# Reading the interface between a minibinder and YdaF

The target is the putative ribosomal N-acetyltransferase YdaF from Streptococcus: MTRAELPERLETERLVLRVRTVADVVDIFDYASRPEVSYPAGFHPVKSLEDEIYYLEHILPERNEKNNLPAGYGIVVKGTDKVIGSVDFPRRHEDDVLEIGYILHLDHWGLGYVPEAARTLIDLAFKELDLHKIELTCFGYNLQSQRVAEKLGFTLEARIRDRKDAQGNRCDDLRYGLLKSEWEVI

The starting design is a 68-residue minibinder: NREATDRYTRLAAEGESLLEFVKFLFDQVQAAEASGDEEYAAEMRALIKEMLREYLEIERQLEEVARQ

Predicted structure:
Amino acid sequence: MTRAELPERLETERLVLRVRTVADVVDIFDYASRPEVSYPAGFHPVKSLEDEIYYLEHILPERNEKNNLPAGYGIVVKGTDKVIGSVDFPRRHEDDVLEIGYILHLDHWGLGYVPEAARTLIDLAFKELDLHKIELTCFGYNLQSQRVAEKLGFTLEARIRDRKDAQGNRCDDLRYGLLKSEWEVI
Amino acid sequence: NREATDRYTRLAAEGESLLEFVKFLFDQVQAAEASGDEEYAAEMRALIKEMLREYLEIERQLEEVARQ
């Protein structure tokens, strides 16, 4: 498979999903600098705009090229111009197995935005990227992400006890999977 | 050629200046939010976004010049 390409823009009922650029860096910093958002998502809070610009211009494109990953999407509520989160594929586990990831601004939790965005990306990915399976990993304390996995029809496949998060704290690492054949039934 | 190199140099300097001004404005946003001046912070955030769009256009032009 060549470098994976998905459309630059998608729409859901309430959301626009679009590629992020440096023009979004302040919006991204608003949520990615917050420990309440970053640590459950597996990274240290972003410390400066310069760090986020560097991430968008260098780290993310290089990661995607190295691992043959499609560009991720910023989450935007229709009628606004503000990126409030993202949904993407941060890791490839096999030629036809990707891991999905997502982040959302704290002020927008509880409205079903992540399941809405993720469902749209998953559907597109199974159709366009010839995937067999999509995986999702979250910490045992991250009840929101566990509920997202359940809403999307993921199966809990493993609980890996006593791993470390980005802060060095011990927590279980939950592994979920979703097969293409399961998605086509849903 | 010298003309393309001079143009590249000017565009690069404009982009660098624009990002330095964005950093300055963002410091103002953070200070305003810390003091509760949300209206000023929102105005500065809108300005920053417009300036970052201008920066992206400069980057596009730099890529065009580099291809020459």
């Amino acid at each position: 498979m060549t470098r994976a390409e998905l459309p630059e823009r998608l729409e859901t009922e309430r959301l626009v999903l679009r590629v992020r650029t440096v023009a979004d860096v302040v919006d991204i910093f608003d949520y990615a600098s917050r420990p309440e958002v970053s640590y459950p998502a597996g990274f240290h809070p972003v410390k400066s705009l310069e760090d986020e610009i560097y991430y968008l211009e260098h780290i993310l494109p290089e990661r995607n090229e190295k691992n043959n990953l499609p560009a991720g999407y910023g989450i935007v509520v229709k009628g606004t111009d503000k990126v409030i989160g993202s949904v993407d594929f941060p890791r490839r586990h096999e030629d036809d197995v990707l891991e999905i990831g997502y982040i959302l601004h704290l002020d927008h939790w509880g409205l079903g935005y992540v399941p809405e965005a993720a469902r749209t990306l998953i559907d597109l990915a199974f159709k366009e990227l010839d995937l067999h399976k999509i995986e999702l990993t979250c910490f045992g304390y991250n009840l929101q992400s566990q509920r997202v996995a359940e809403k999307l029809g993921f199966t809990l496949e493993a609980r890996i006890r006593d791993r470390k998060d980005a802060q060095g704290n011990r927590c279980d690492d939950l592994r979920y999977g979703l097969l293409k054949s399961e998605w086509e039934v849903i | 050629n010298r003309e393309a190199t001079d143009r590249y140099t000017r565009l690069a300097a404009e982009g660098e200046s624009l990002l330095e001004f964005v950093k300055f404005l963002f410091d103002q946003v953070q200070a305003a939010e810390a003091s509760g001046d949300e209206e000023y912070a929102a105005e500065m955030r809108a300005l920053i976004k417009e300036m970052l769009r201008e920066y992206l256009e400069i980057e596009r032009q730099l890529e065009e010049v580099a291809r020459q």

Two binder helices face a mostly helical patch of the target. Its nonpolar part includes Val22, Ala23, Val26, Phe29 and Leu49, bordered by the acidic Asp27, Asp30, Glu50, Glu57 and, on a loop, Asp81. Every structure and effect here comes from a prediction model, with no binding measured. Each design is compared with the working design, the best one up to that point.

## The nonpolar patch and its acidic border

The first design changes phenylalanine 26 to histidine and leucine 56 to isoleucine, and predicted affinity rises. In helix 1, His26 keeps phenylalanine's packing against the target's Val26 and Phe29, gives up Leu49, and adds a hydrogen bond to Asp30. In helix 2, Ile56 stays on the target's Ala23 but trades Thr21 for Val22. A polar ring plausibly suits a spot where nonpolar surface meets an acid, though the two changes cannot be credited separately. Both enter the working design.

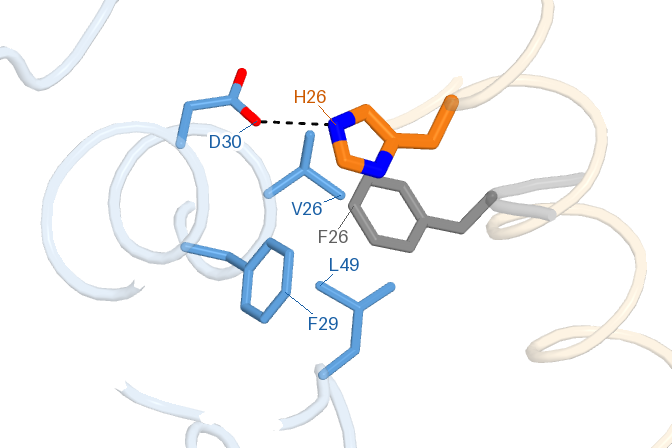
Phenylalanine 26 to histidine beside the target's Val26, Phe29, Asp30 and Leu49, with the old side chain gray, the new one orange and target residues blue. In every panel, a dashed line is a polar contact in that particular model; a bond that most other predictions lack is treated as absent in the text.

With lysine 23 to arginine and arginine 45 to asparagine, the modelled interaction gets much weaker. Binder residue 23 leaves its salt bridge with the target's Glu50 and pairs with Asp27 and Asp81. Arg45 had bridged to the target's Asp27 and Asp30, whereas the short, neutral Asn45 holds no lasting contact. Losing that charge pairing is a plausible cause.

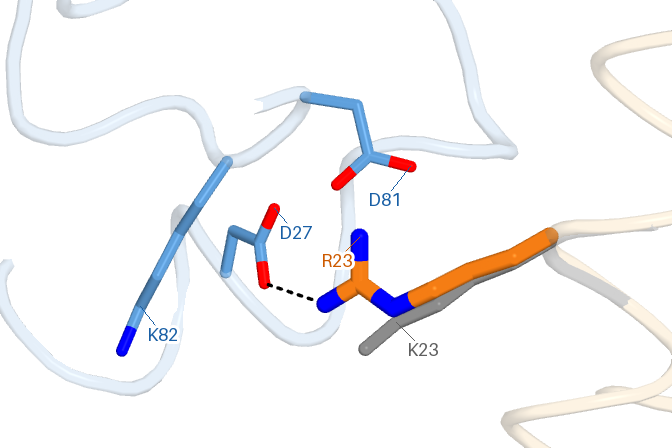
Lysine 23 to arginine with the target's Asp27, Asp81 and Lys82, the old binder overlaid on the new pose.

Changing lysine 23 to glutamate and glutamate 59 to asparagine makes the binder less likely to bind, by the model. Asn59 replaces a like-charge pairing with a hydrogen bond to the target's Glu57, which looks helpful. Glu23, however, puts a negative charge beside the target's Glu50, where lysine made a salt bridge. That reversal is the likelier culprit, although it is not tested alone.

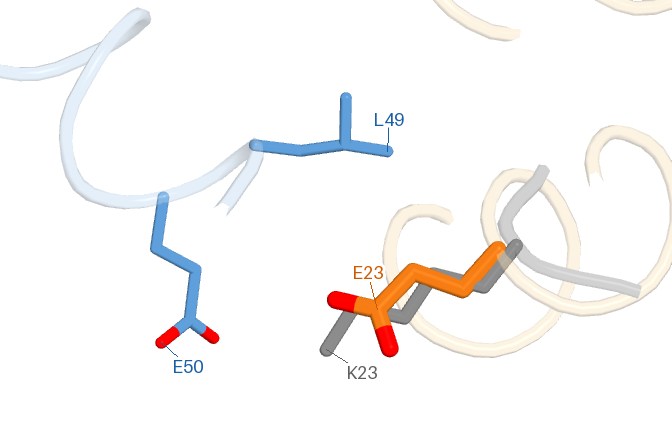
Lysine 23 to glutamate next to the target's Leu49 and Glu50.

Next comes lysine 49 to tyrosine, and predicted affinity falls sharply. The binder's Lys49, in helix 2, forms salt bridges with the target's Asp24 and Asp27 and a hydrogen bond to the backbone of Asp81. With tyrosine, the model cannot place the binder reliably. A bulky, neutral ring is presumably a poor substitute for a flexible cation among these acids.

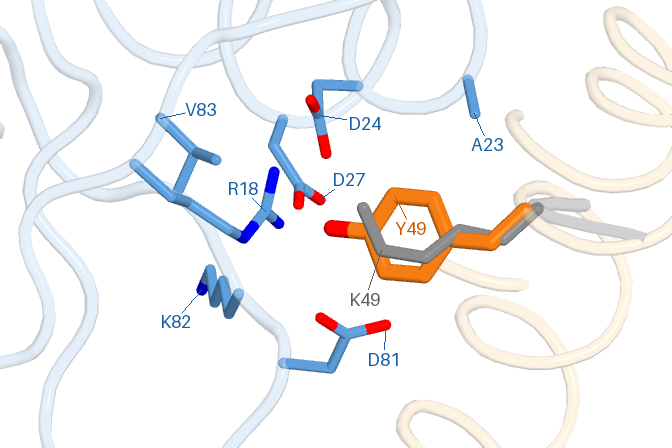
Lysine 49 to tyrosine, overlaid on the earlier pose, among target residues including Asp24, Asp27 and Asp81.

## Along the Glu50 side

Leucine 19 to isoleucine leaves predicted affinity about level. The binder's Leu19 rests against the target's Glu50 and Ile53, while isoleucine, branching closer to the backbone, only grazes them. This helix 1 packing seems to contribute little, and the working design keeps leucine.

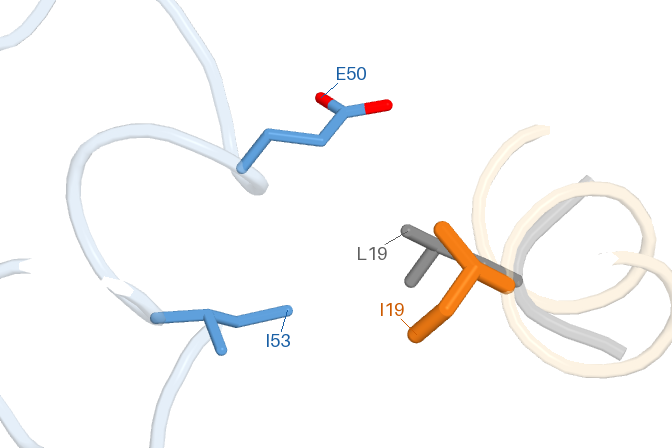
Leucine 19 to isoleucine opposite the target's Glu50 and Ile53.

The modelled interaction also holds steady with lysine 23 to arginine and tyrosine 55 to phenylalanine. This time Arg23 preserves the salt bridge to the target's Glu50, and Phe55 brushes the target's Val22 and Ile53 as lightly as tyrosine did. Neither change is kept. Since arginine is tolerated here, the earlier drop points more toward the loss of the binder's Arg45.

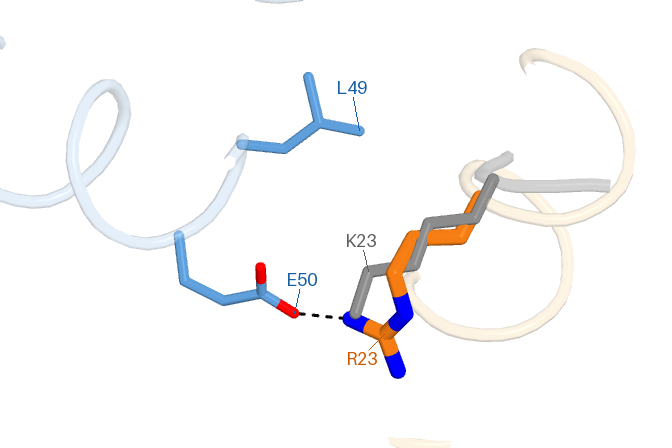
Lysine 23 to arginine beside the target's Leu49 and Glu50.

When leucine 19 goes to lysine and tyrosine 55 to glutamate, the binder becomes far less likely to bind, by the model. Neither new side chain finds a stable partner, and the binder shifts, losing the hydrogen bond from His26 to the target's Asp30 and the salt bridge from Arg45 to Asp27. Both positions lie near the target's Ile53, so they may accept similar nonpolar residues while resisting charge. Either change could be responsible.

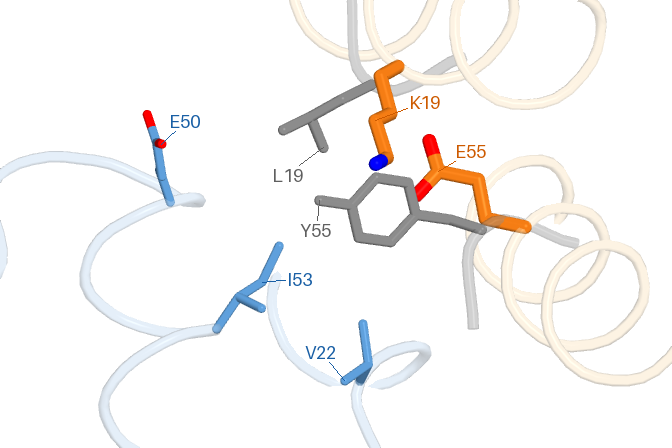
Leucine 19 to lysine and tyrosine 55 to glutamate near the target's Val22, Glu50 and Ile53.

## The middle and far end of helix 2

Arginine 53 to asparagine makes no real difference to predicted affinity and is not carried forward. The binder's Arg53 had a salt bridge with the target's Asp81, while Asn53 just skims the target's Ala23. This bridge appears dispensable, perhaps because an exposed ion pair gains little over contact with water.

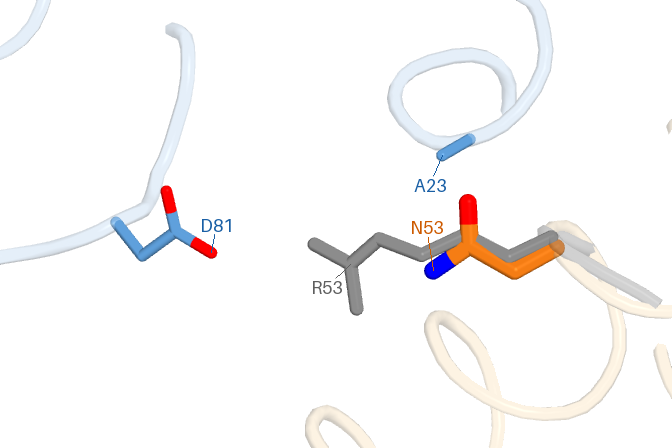
Arginine 53 to asparagine with the target's Ala23 and Asp81.

For leucine 52 to phenylalanine together with arginine 53 to methionine, the modelled interaction is far weaker. The binder's Leu52 normally nestles against the target's Val22, Ala23 and Val25, but this variant has no dependable docking position. As position 53 has just given up its salt bridge at no apparent cost, suspicion falls mainly on the larger, rigid ring at 52.

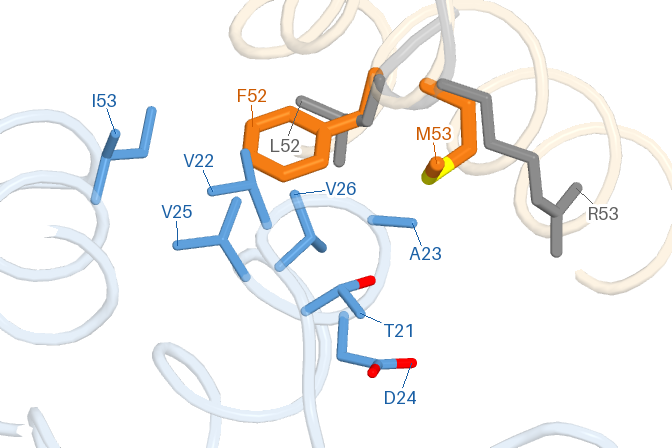
Leucine 52 to phenylalanine and arginine 53 to methionine, overlaid on the earlier pose, with target residues including Val22, Ala23 and Val25.

After glutamate 59 to aspartate, the binder is about as likely to bind, by the model. The shorter side chain still holds a negative charge near the target's Glu57, so the chemistry hardly differs. The working design retains glutamate.

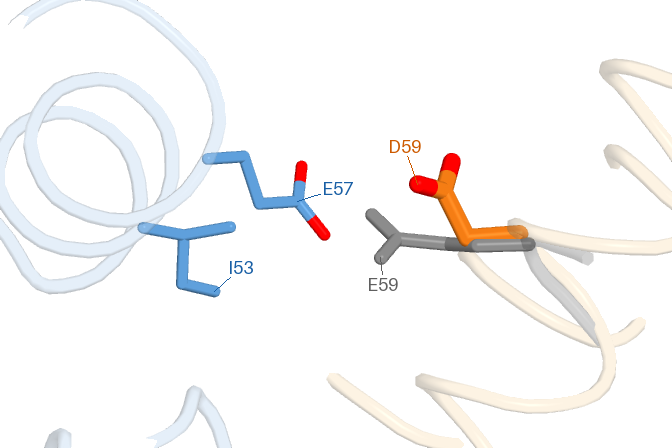
Glutamate 59 to aspartate near the target's Ile53 and Glu57.

## Around the target's Val22, Val26 and Asp30

Valine 29 to tyrosine raises predicted affinity a great deal. The binder's Val29, in helix 1, had no consistent contact. Tyrosine reaches across to pack on the target's Val26 and Asp30 and hydrogen bonds to Asp30, a combination that seems well matched to this boundary between nonpolar and acidic surface. Other binder residues adjust: His26 trades the target's Val26 for Leu49, Arg45 gains Asp81 and Lys82, and Leu19 lets go of Glu50 and Ile53. Tyr29 joins the working design.

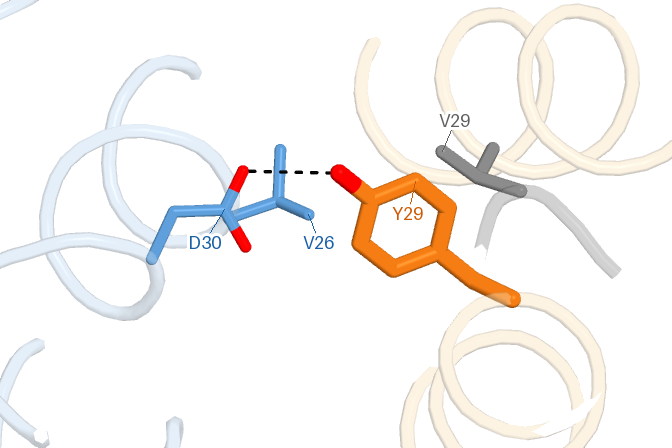
Valine 29 to tyrosine against the target's Val26 and Asp30.

With leucine 52 to tryptophan, predicted affinity drops steeply. Leucine sat on the target's Val22 and Ala23. Tryptophan touches more, hydrogen bonding to the Val22 backbone and packing on the target's Ala23, Val25, Val26, Leu49 and Ile53. But the binder moves, and its Tyr29 loses both the packing on Val26 and the bond to Asp30. The large ring apparently wins its contacts at the expense of the overall fit.

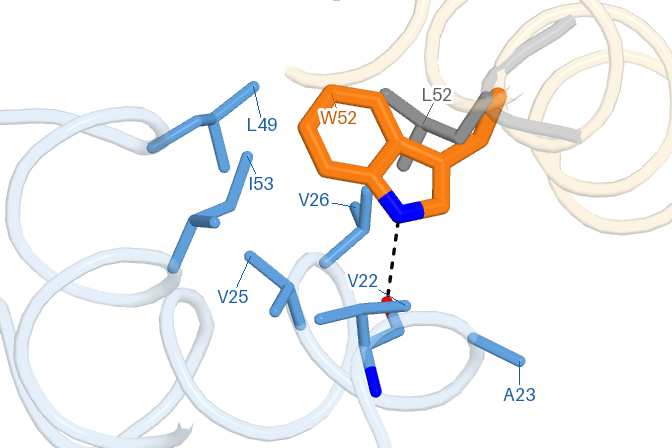
Leucine 52 to tryptophan among the target's Val22, Ala23, Val25, Val26, Leu49 and Ile53, the old binder overlaid on the new pose.

Tyrosine 29 to asparagine weakens the modelled interaction. Asparagine can donate a hydrogen bond, yet here it makes none to the target's Asp30 and only just reaches Val26. The binder's Arg45 also loses its bridge to Asp81. Polarity alone seems insufficient without tyrosine's length and packing surface.

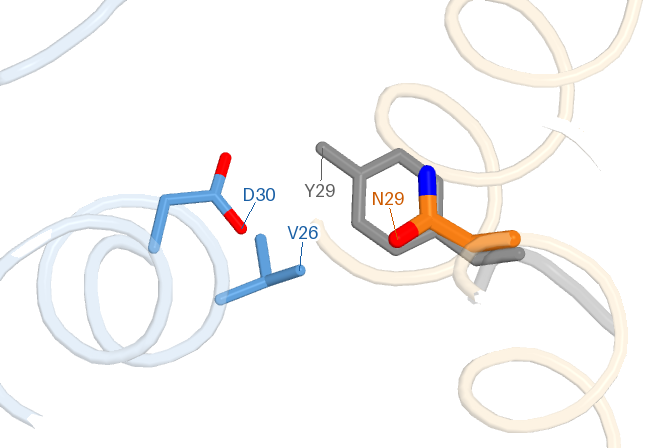
Tyrosine 29 to asparagine facing the target's Val26 and Asp30.

A design with tyrosine 29 to valine and leucine 52 to arginine is much less likely to bind, by the model. No trustworthy pose emerges. Valine gives up tyrosine's hold on the target's Val26 and Asp30, but the previous working design docked with that same valine. This implicates Arg52, which would push a long, charged side chain onto the target's nonpolar Val22 and Ala23.

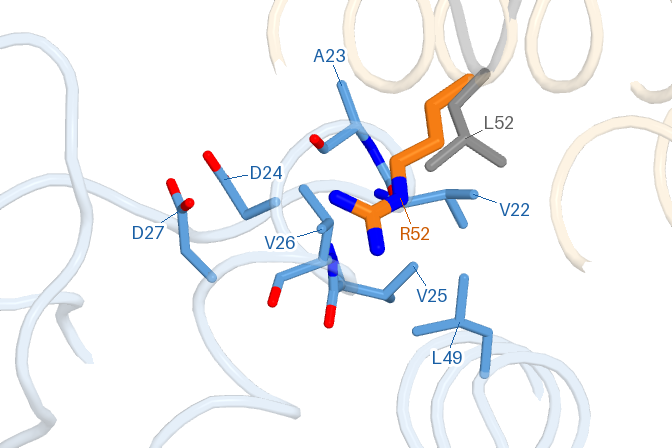
Leucine 52 to arginine, overlaid on the earlier pose, with target residues including Val22, Ala23 and Val26.

## Helix 2 opposite Glu57 and Val26

Predicted affinity falls with glutamate 59 to proline. The like-charge pairing with the target's Glu57 disappears, and Pro59 makes no sustained contact, so the contacts do not explain the loss. Proline lacks the backbone hydrogen that helical bonding needs and may distort helix 2.

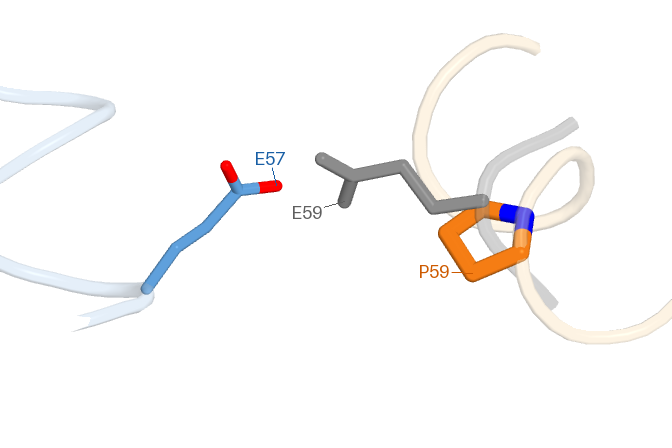
Glutamate 59 to proline opposite the target's Glu57.

Isoleucine 48 to methionine, combined with glutamate 59 to leucine, makes the modelled interaction much weaker. Met48 packs on the target's Val26 as isoleucine did, and Leu59 scarcely meets Glu57. The binder's Lys49 loses a hydrogen bond to the backbone of the target's Ala23, but these small differences do not clearly account for so large a drop, and neither change can be singled out.

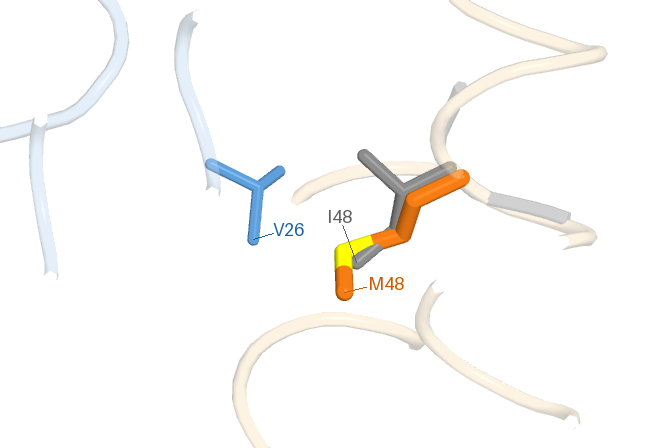
Isoleucine 48 to methionine against the target's Val26.

## What the target asks of a binder

The best design overall carries phenylalanine 26 to histidine, valine 29 to tyrosine and leucine 56 to isoleucine. It has a confidently modelled interface and a much higher predicted affinity than the start.

Its sequence is: NREATDRYTRLAAEGESLLEFVKFLHDQYQAAEASGDEEYAAEMRALIKEMLREYIEIERQLEEVARQ

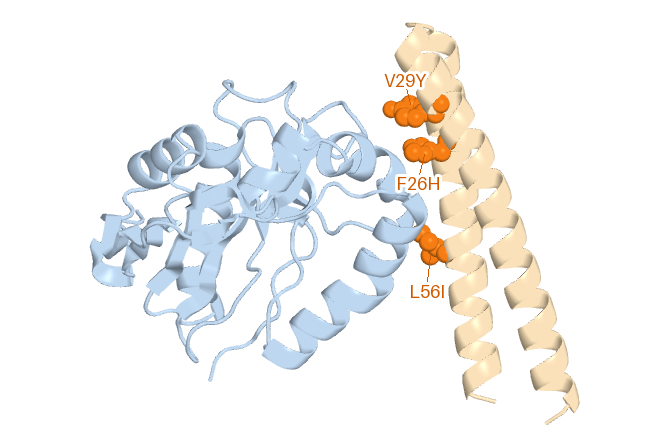
The final complex, with the target pale blue, the binder pale orange and side chains that differ from the start as orange spheres.

The predictions favor a compact nonpolar center, with the binder's Leu52 and Ile56 on the target's Val22 and Ala23, and Ile48 on Val26. Beside it they favor rings that can both pack and hydrogen bond: the binder's His26 against the target's Phe29 and Leu49, and especially Tyr29 reaching Val26 and Asp30.

Around that center, they favor positive charges. The binder's Lys49 pairs with the target's Asp24 and Asp27, Arg45 with Asp27 and Asp81, and lysine or arginine at 23 with Glu50. The salt bridge from binder position 53 appears optional.

The predictions argue against bulky or charged residues at binder position 52, tyrosine at 49, a short side chain at 29 and proline at 59. On the less direct evidence of paired changes, they also discourage an acid at 23, losing the charge at 45, and charging 19 and 55 together. Removing the like-charge pairing at 59 never improves a design here, and added contacts seem worthwhile only when the rest of the interface stays seated.